The starting design was a 91-residue helical minibinder set against the FAD-binding FR-type domain of NADH-cytochrome b5 reductase 1 from Dictyostelium discoideum.

Target sequence: QEYRKFQLKEKFIVNHNTRIFRFALPNEDDILGLPIGQHISLRAVVGGKEVYRPYTPISSDEERGYFDLLIKVYEKGAMSGYVDNMFIGDSIEVKGPKGKFNYQ

Starting binder sequence: SEAFARIMEKRLRLQAEIIRKAQEGYTREQAWETAIKTTLLQQEMEADLEELEQKPRKSRRERENIREYRRLIVIFDGYKQALLRLKKAMQ

All structures and binding outcomes described here were computed, and none was measured.

The binder met the target with its second and third helices. Along helix 2, W32, I36, T39 and L40 covered a hydrophobic patch formed by the target's strand residues I20 and L70 and its loop residue I58. Binder Q43 lay against target Y55 and hydrogen-bonded to the backbone of T56 and L70. Nearby, binder Q42 touched target T56, while binder E46 hydrogen-bonded to that threonine and rested on target H39 and P54.

Helix 3 followed the target's loops. Binder I73 and D77 sat at target G37, with D77 bonding to its backbone and also touching target I36. Further along, binder K80 bonded to the backbone of target P57, binder L84 leaned on target I58, and binder K88 formed a salt bridge with target E62. Each step below was made on the best design up to that point, called the reference, and compared with it.

The first step, Q81R on helix 3, gave a better predicted binder. The glutamine had only grazed target S60, whereas the arginine hydrogen-bonded to the backbone of target L34 and lay along target I36. Arginine probably suited this loop because its long stem can cover a hydrophobic side chain while its tip donates hydrogen bonds to exposed carbonyls. The swap was carried forward.

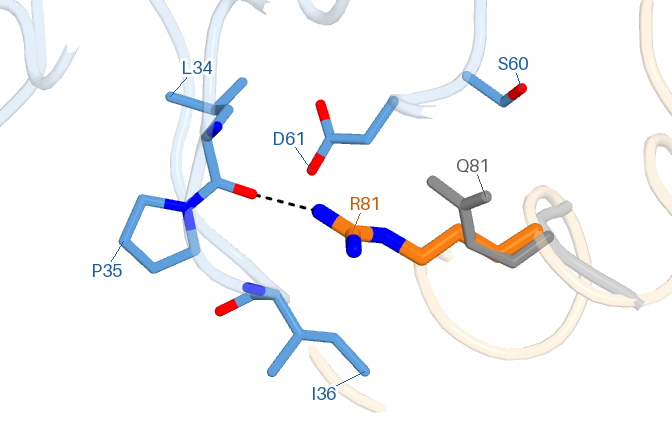
Q81R beside target L34, P35, I36, S60 and D61, with the old side chain in gray, the new one in orange and the target's residues in blue. Dashes in these pictures mark polar contacts in a single prediction; the text counts only contacts that most of the models share.

With I36M on helix 2, the design again became a better predicted binder. The isoleucine had contacted target L70, and the methionine kept that contact while extending to V14 and I58. A longer, unbranched and flexible side chain seems to have fitted more of the hydrophobic patch. Elsewhere, binder K88 settled against target E62. M36 joined R81 in the reference.

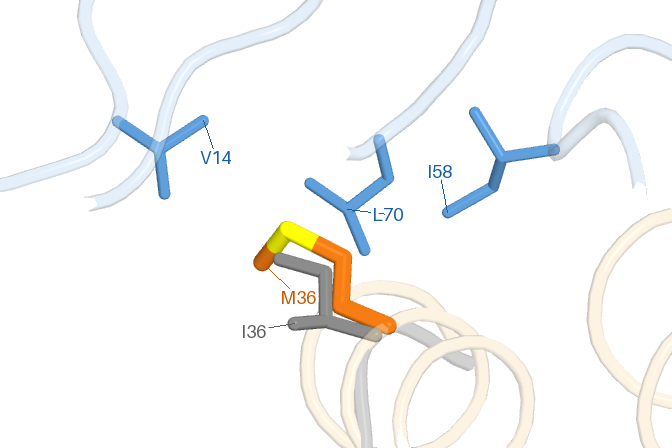
I36M with target V14, I58 and L70.

E46A, further along helix 2, left predicted binding about the same. The alanine still touched target H39 and P54 but could not hydrogen-bond to T56, and binder Q42 also lost a bond to that threonine. Meanwhile, binder E50 gained a hydrogen bond to target H39 and a contact with P54. Either the lost bonds were worth little or the new contacts made up for them. The reference kept E46.

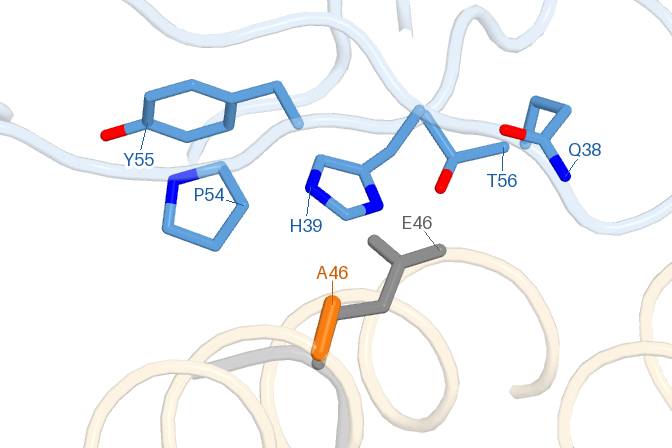
E46A among target Q38, H39, P54, Y55 and T56.

A poorer predicted binder came from R81V. In the reference, the arginine bonded to the backbone of target L34 and P35 and rested on target I36. The valine made only glancing contact with that isoleucine, and its side chain had no donor to offer the backbone. Together with the earlier glutamine, this suggested that the position needed both reach and hydrogen-bonding ability. R81 stayed.

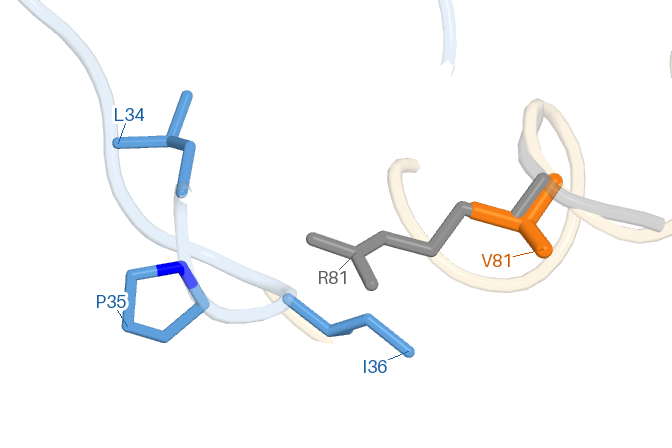
R81V next to target L34, P35 and I36.

The next step combined Q42I and E46L on helix 2 and produced a better predicted binder. Both old side chains had hydrogen-bonded to target T56. The new I42 remained against T56 and L46 against target H39 and P54, now as purely nonpolar contacts. On helix 3, K80 picked up a hydrogen bond to target T56 and R81 a salt bridge with target D61. Covering this surface with hydrocarbon may have cost less than stripping water from polar groups, although this step could not separate the two swaps. Both were carried forward.

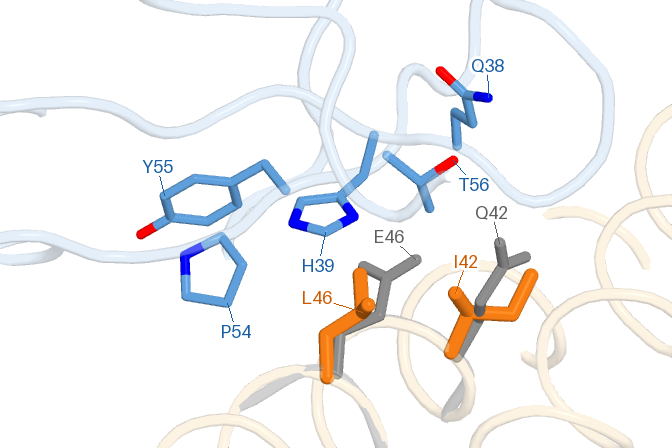
Q42I and E46L with target Q38, H39, P54, Y55 and T56.

L46A made neither a better nor a poorer predicted binder. The alanine touched target H39 and P54 as the leucine had, and binder A47 came into contact with P54 too. Alanine had now matched both glutamate and leucine here, so a large side chain appeared unnecessary. Indirectly, that pointed to Q42I as the likelier source of the previous gain. The reference retained L46.

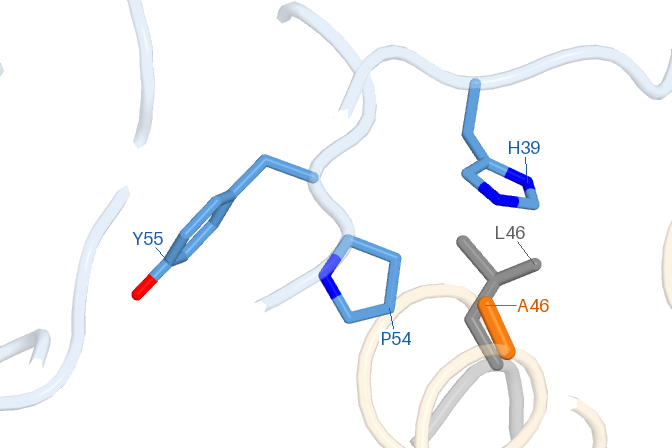
L46A facing target H39, P54 and Y55.

Pairing L14I on helix 1 with Y79R on helix 3 made no appreciable difference to predicted binding. Neither position had a lasting contact with the target before or after. That probably explains why even the exchange of an aromatic ring for a charged group went unnoticed. Neither swap was kept.

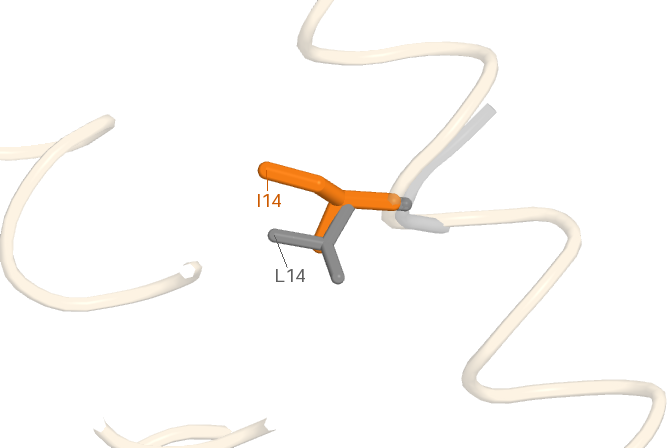
L14I on the binder, with no target residue near enough to be drawn.

A35Y and M36D, made together on helix 2, gave a far poorer predicted binder. Where the alanine had scarcely reached target I58, the tyrosine lay against it and bonded to its backbone. The aspartate kept the methionine's contact with target L70 but lost V14. The binder also shifted on the target: its W32 left target I20 and I58, its I73 left target G37, and its A47 met target P54. A carboxylate on a hydrophobic patch is usually costly, and a bulky ring in place of alanine could have displaced the helix, so either swap or both may have been responsible. The pair was dropped.

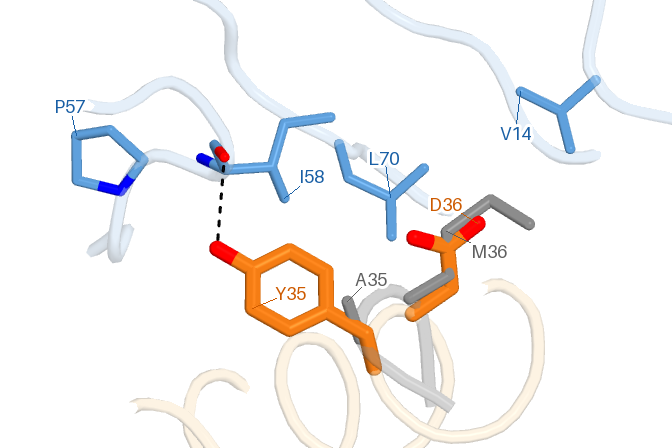
A35Y and M36D with target V14, P57, I58 and L70.

After K88I, near the end of helix 3, the design was a comparable predicted binder. The salt bridge with target E62 disappeared, and the isoleucine merely brushed target S60. Salt bridges at the edge of an interface often contribute little because water competes for both charges, which may have been the case here. K88 remained in the reference.

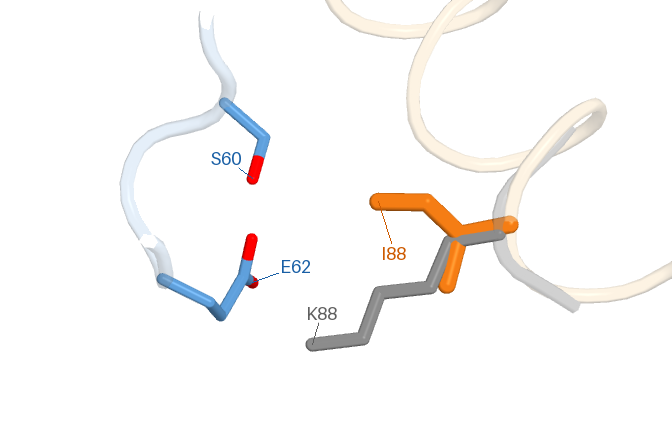
K88I near target S60 and E62.

The step that joined L40E to L46R on helix 2 yielded a far poorer predicted binder. E40 still lay on target L70, putting a charge where two leucines had met. R46 stayed on target H39 and P54 and added a bond to the backbone of G37. Binder M36 gained contact with target I58 and binder E50 bonded to target H39, but target T56 lost its close packing with binder Q43 and its hydrogen bond from binder K80. Burial of the glutamate and disturbance around T56 were both plausible causes, and the step did not distinguish them. Neither swap went forward.

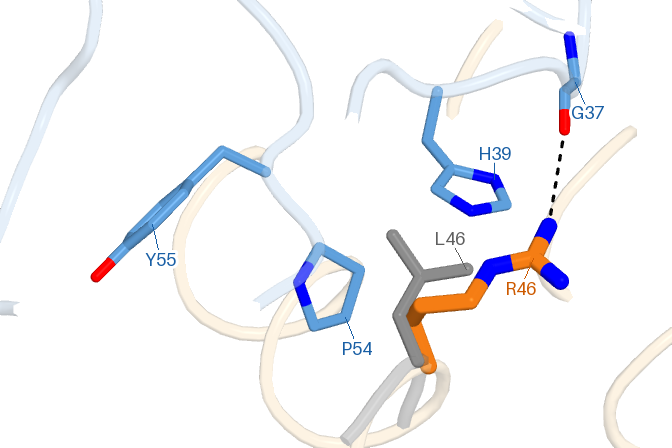
L46R among target G37, H39, P54 and Y55.

W32V on helix 2 left the design an equivalent predicted binder. The tryptophan had covered target I20 and I58, while the valine made no consistent contact with the target. The only gain was between binder L84 and target S60. The contacts did not readily explain why losing so large a side chain cost so little, though this end of the patch may have carried less weight than its appearance suggested. W32 was retained.

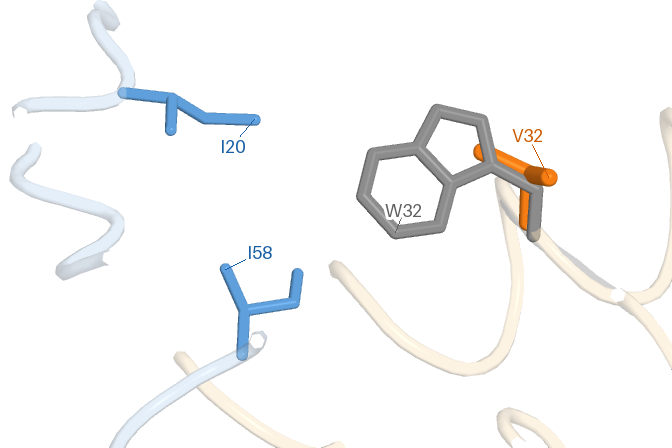
W32V with target I20 and I58.

Predicted binding also held level with T39V, in the middle of helix 2. Valine has nearly the shape of threonine, with a methyl in place of the hydroxyl. It preserved the contacts with target I58 and L70 and added T56, while binder Q43 lost its packing against that threonine. A small branched side chain apparently served with or without the hydroxyl, and the reference was unchanged.

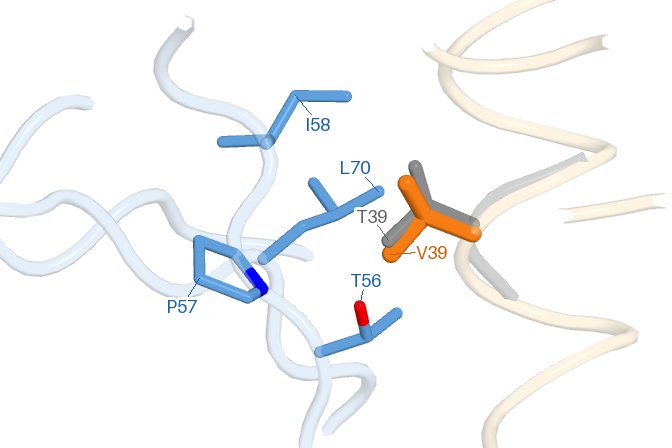
T39V beside target T56, P57, I58 and L70.

V74R on helix 3 resulted in a similar predicted binder. The valine had been at the limit of contact with target I36, G37 and F101, and the arginine only skimmed the first two. Unlike the arginine at binder position 81, it found no hydrogen bond on this loop, so its extra length seemed to add nothing. The swap was not adopted.

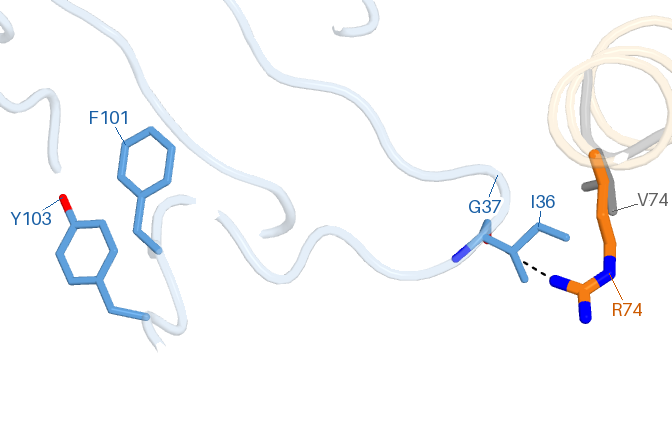
V74R near target I36, G37, F101 and Y103.

Q43H on helix 2, together with E62D on the binder's helix 3, gave about as good a predicted binder as the reference. The histidine lay against target Y55 and T56 as the glutamine had, and it kept the hydrogen bond to the T56 backbone while losing the one to L70. Binder position 62 stayed clear of the target with either residue. Histidine's polar ring appeared able to fill most of the glutamine's role, which suggested that the bond to L70 was dispensable. Neither swap was retained.

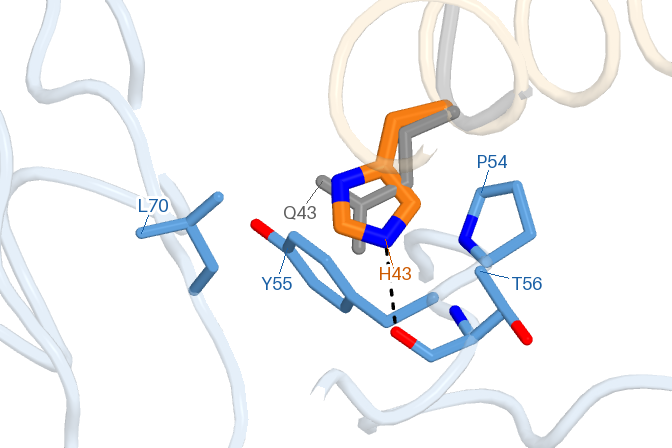
Q43H with target P54, Y55, T56 and L70.

L46K turned the design into a poorer predicted binder. The lysine hydrogen-bonded to target H39 and T56 and to the backbone of G37 and Q38, but it gave up the leucine's contact with P54. Binder K80 now touched target T56 without bonding to it, and binder Q43 no longer packed against that residue. The new bonds may not have repaid the cost of removing a charged amine from water, especially while displacing K80 as a partner for T56. The same losses at T56 had accompanied the pair containing L46R, hinting that positive charge fitted poorly here. L46 stayed.

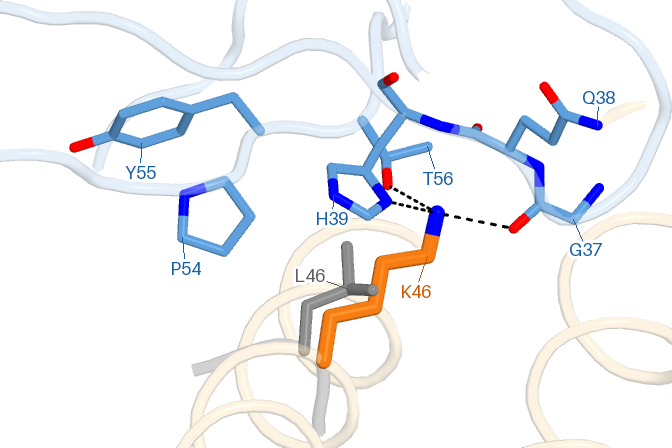
L46K among target G37, Q38, H39, P54, Y55 and T56.

When Q43H was combined with R81P, the result was a poorer predicted binder. H43 held on to target Y55 and the bond to the T56 backbone, but lost the packing against T56 and the bond to L70. P81 touched target I36 and had neither the arginine's backbone bonds to L34 and P35 nor its salt bridge with D61. Proline also tends to disrupt a helix. Since histidine had been tolerated earlier and R81V had not, R81P was the likelier cause, although it was not tested alone. Both swaps were set aside.

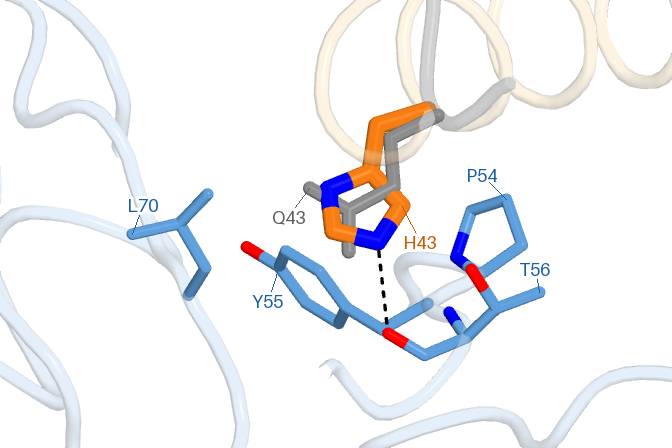
Q43H, from the step that also included R81P, with target P54, Y55, T56 and L70.

With L84Q on helix 3, predicted binding was essentially unchanged. The leucine's nonpolar contact with target I58 gave way to hydrogen bonds with the backbone of I58 and S59 and a contact with S60. Binder L49 reached target F101, while binder Q43 lost its packing against target T56 and binder R81 its salt bridge with target D61. This loop seemed to accept either kind of partner, with gains and losses roughly cancelling. The reference kept L84.

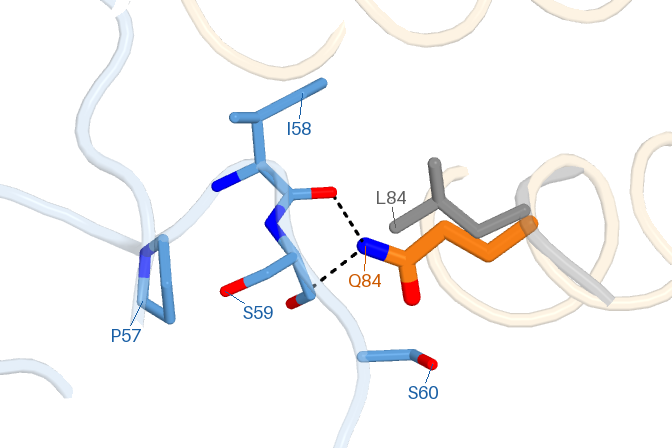
L84Q alongside target P57, I58, S59 and S60.

Q43L produced a far poorer predicted binder. The glutamine had rested on target Y55 and T56 and bonded to the backbone of T56 and L70. The leucine side chain could make no such bonds, and the binder took up a different pose, with L43 on target V14, I20 and L70. Given that histidine was tolerated, a polar side chain able to bond to the T56 backbone probably helped hold helix 2 in register. The swap was rejected.

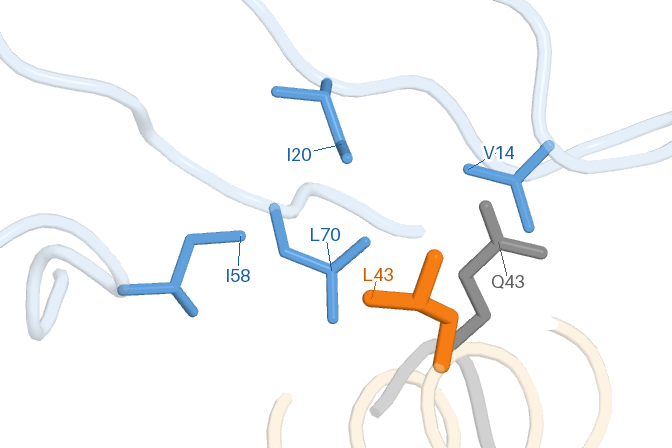
Q43L with target V14, I20, I58 and L70, the old binder laid onto the new pose.

The best design overall was the reference established at the fifth step, carrying I36M, Q42I, E46L and Q81R. It was a far better predicted binder than the start, and its interface was modelled with confidence.

Final binder sequence: SEAFARIMEKRLRLQAEIIRKAQEGYTREQAWETAMKTTLLIQEMLADLEELEQKPRKSRRERENIREYRRLIVIFDGYKRALLRLKKAMQ

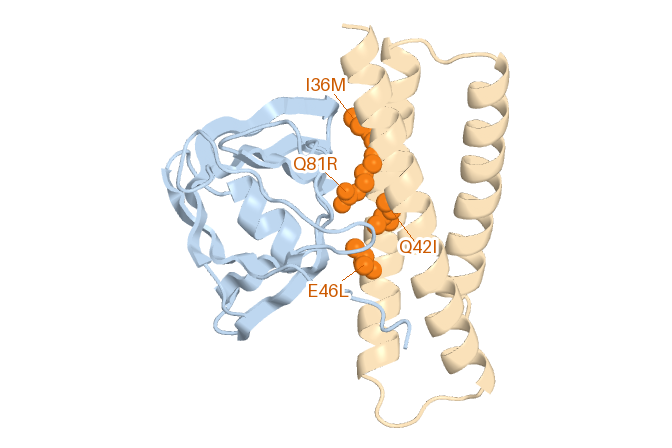
The whole final complex, with the target in pale blue, the binder in pale orange and the side chains that differ from the start as orange spheres.

On helix 2, the predictions favored a polar anchor surrounded by largely nonpolar side chains. The anchor was binder position 43, where glutamine, or apparently histidine, bonded to the backbone of target T56. Methionine at binder position 36 was preferred to isoleucine over target V14 and L70, with leucine at 40 and either threonine or valine at 39 completing the cover of the hydrophobic patch. Isoleucine at 42 over target T56 did well alongside leucine or alanine at 46 over target H39 and P54. On helix 3, the clearest preference was for arginine at 81, long enough to bond to the backbone of target L34 and P35 and to reach D61. Binder D77 and K80 also bonded to the target's loops, but they were never varied, so their importance remained untested.

Binder positions 32, 74, 84 and 88 accepted the swaps tried, as did 14, 62 and 79 away from the interface. The predictions argued against leucine at 43, a short nonpolar residue at 81 and lysine at 46. On the less certain evidence of paired swaps, they also discouraged acidic residues at 36 and 40, a bulky ring at 35 and arginine at 46. Additional hydrogen bonds did not by themselves make a better predicted binder, and the designs that fared best kept charge off the hydrophobic patch while preserving the backbone bonds from positions 43 and 81.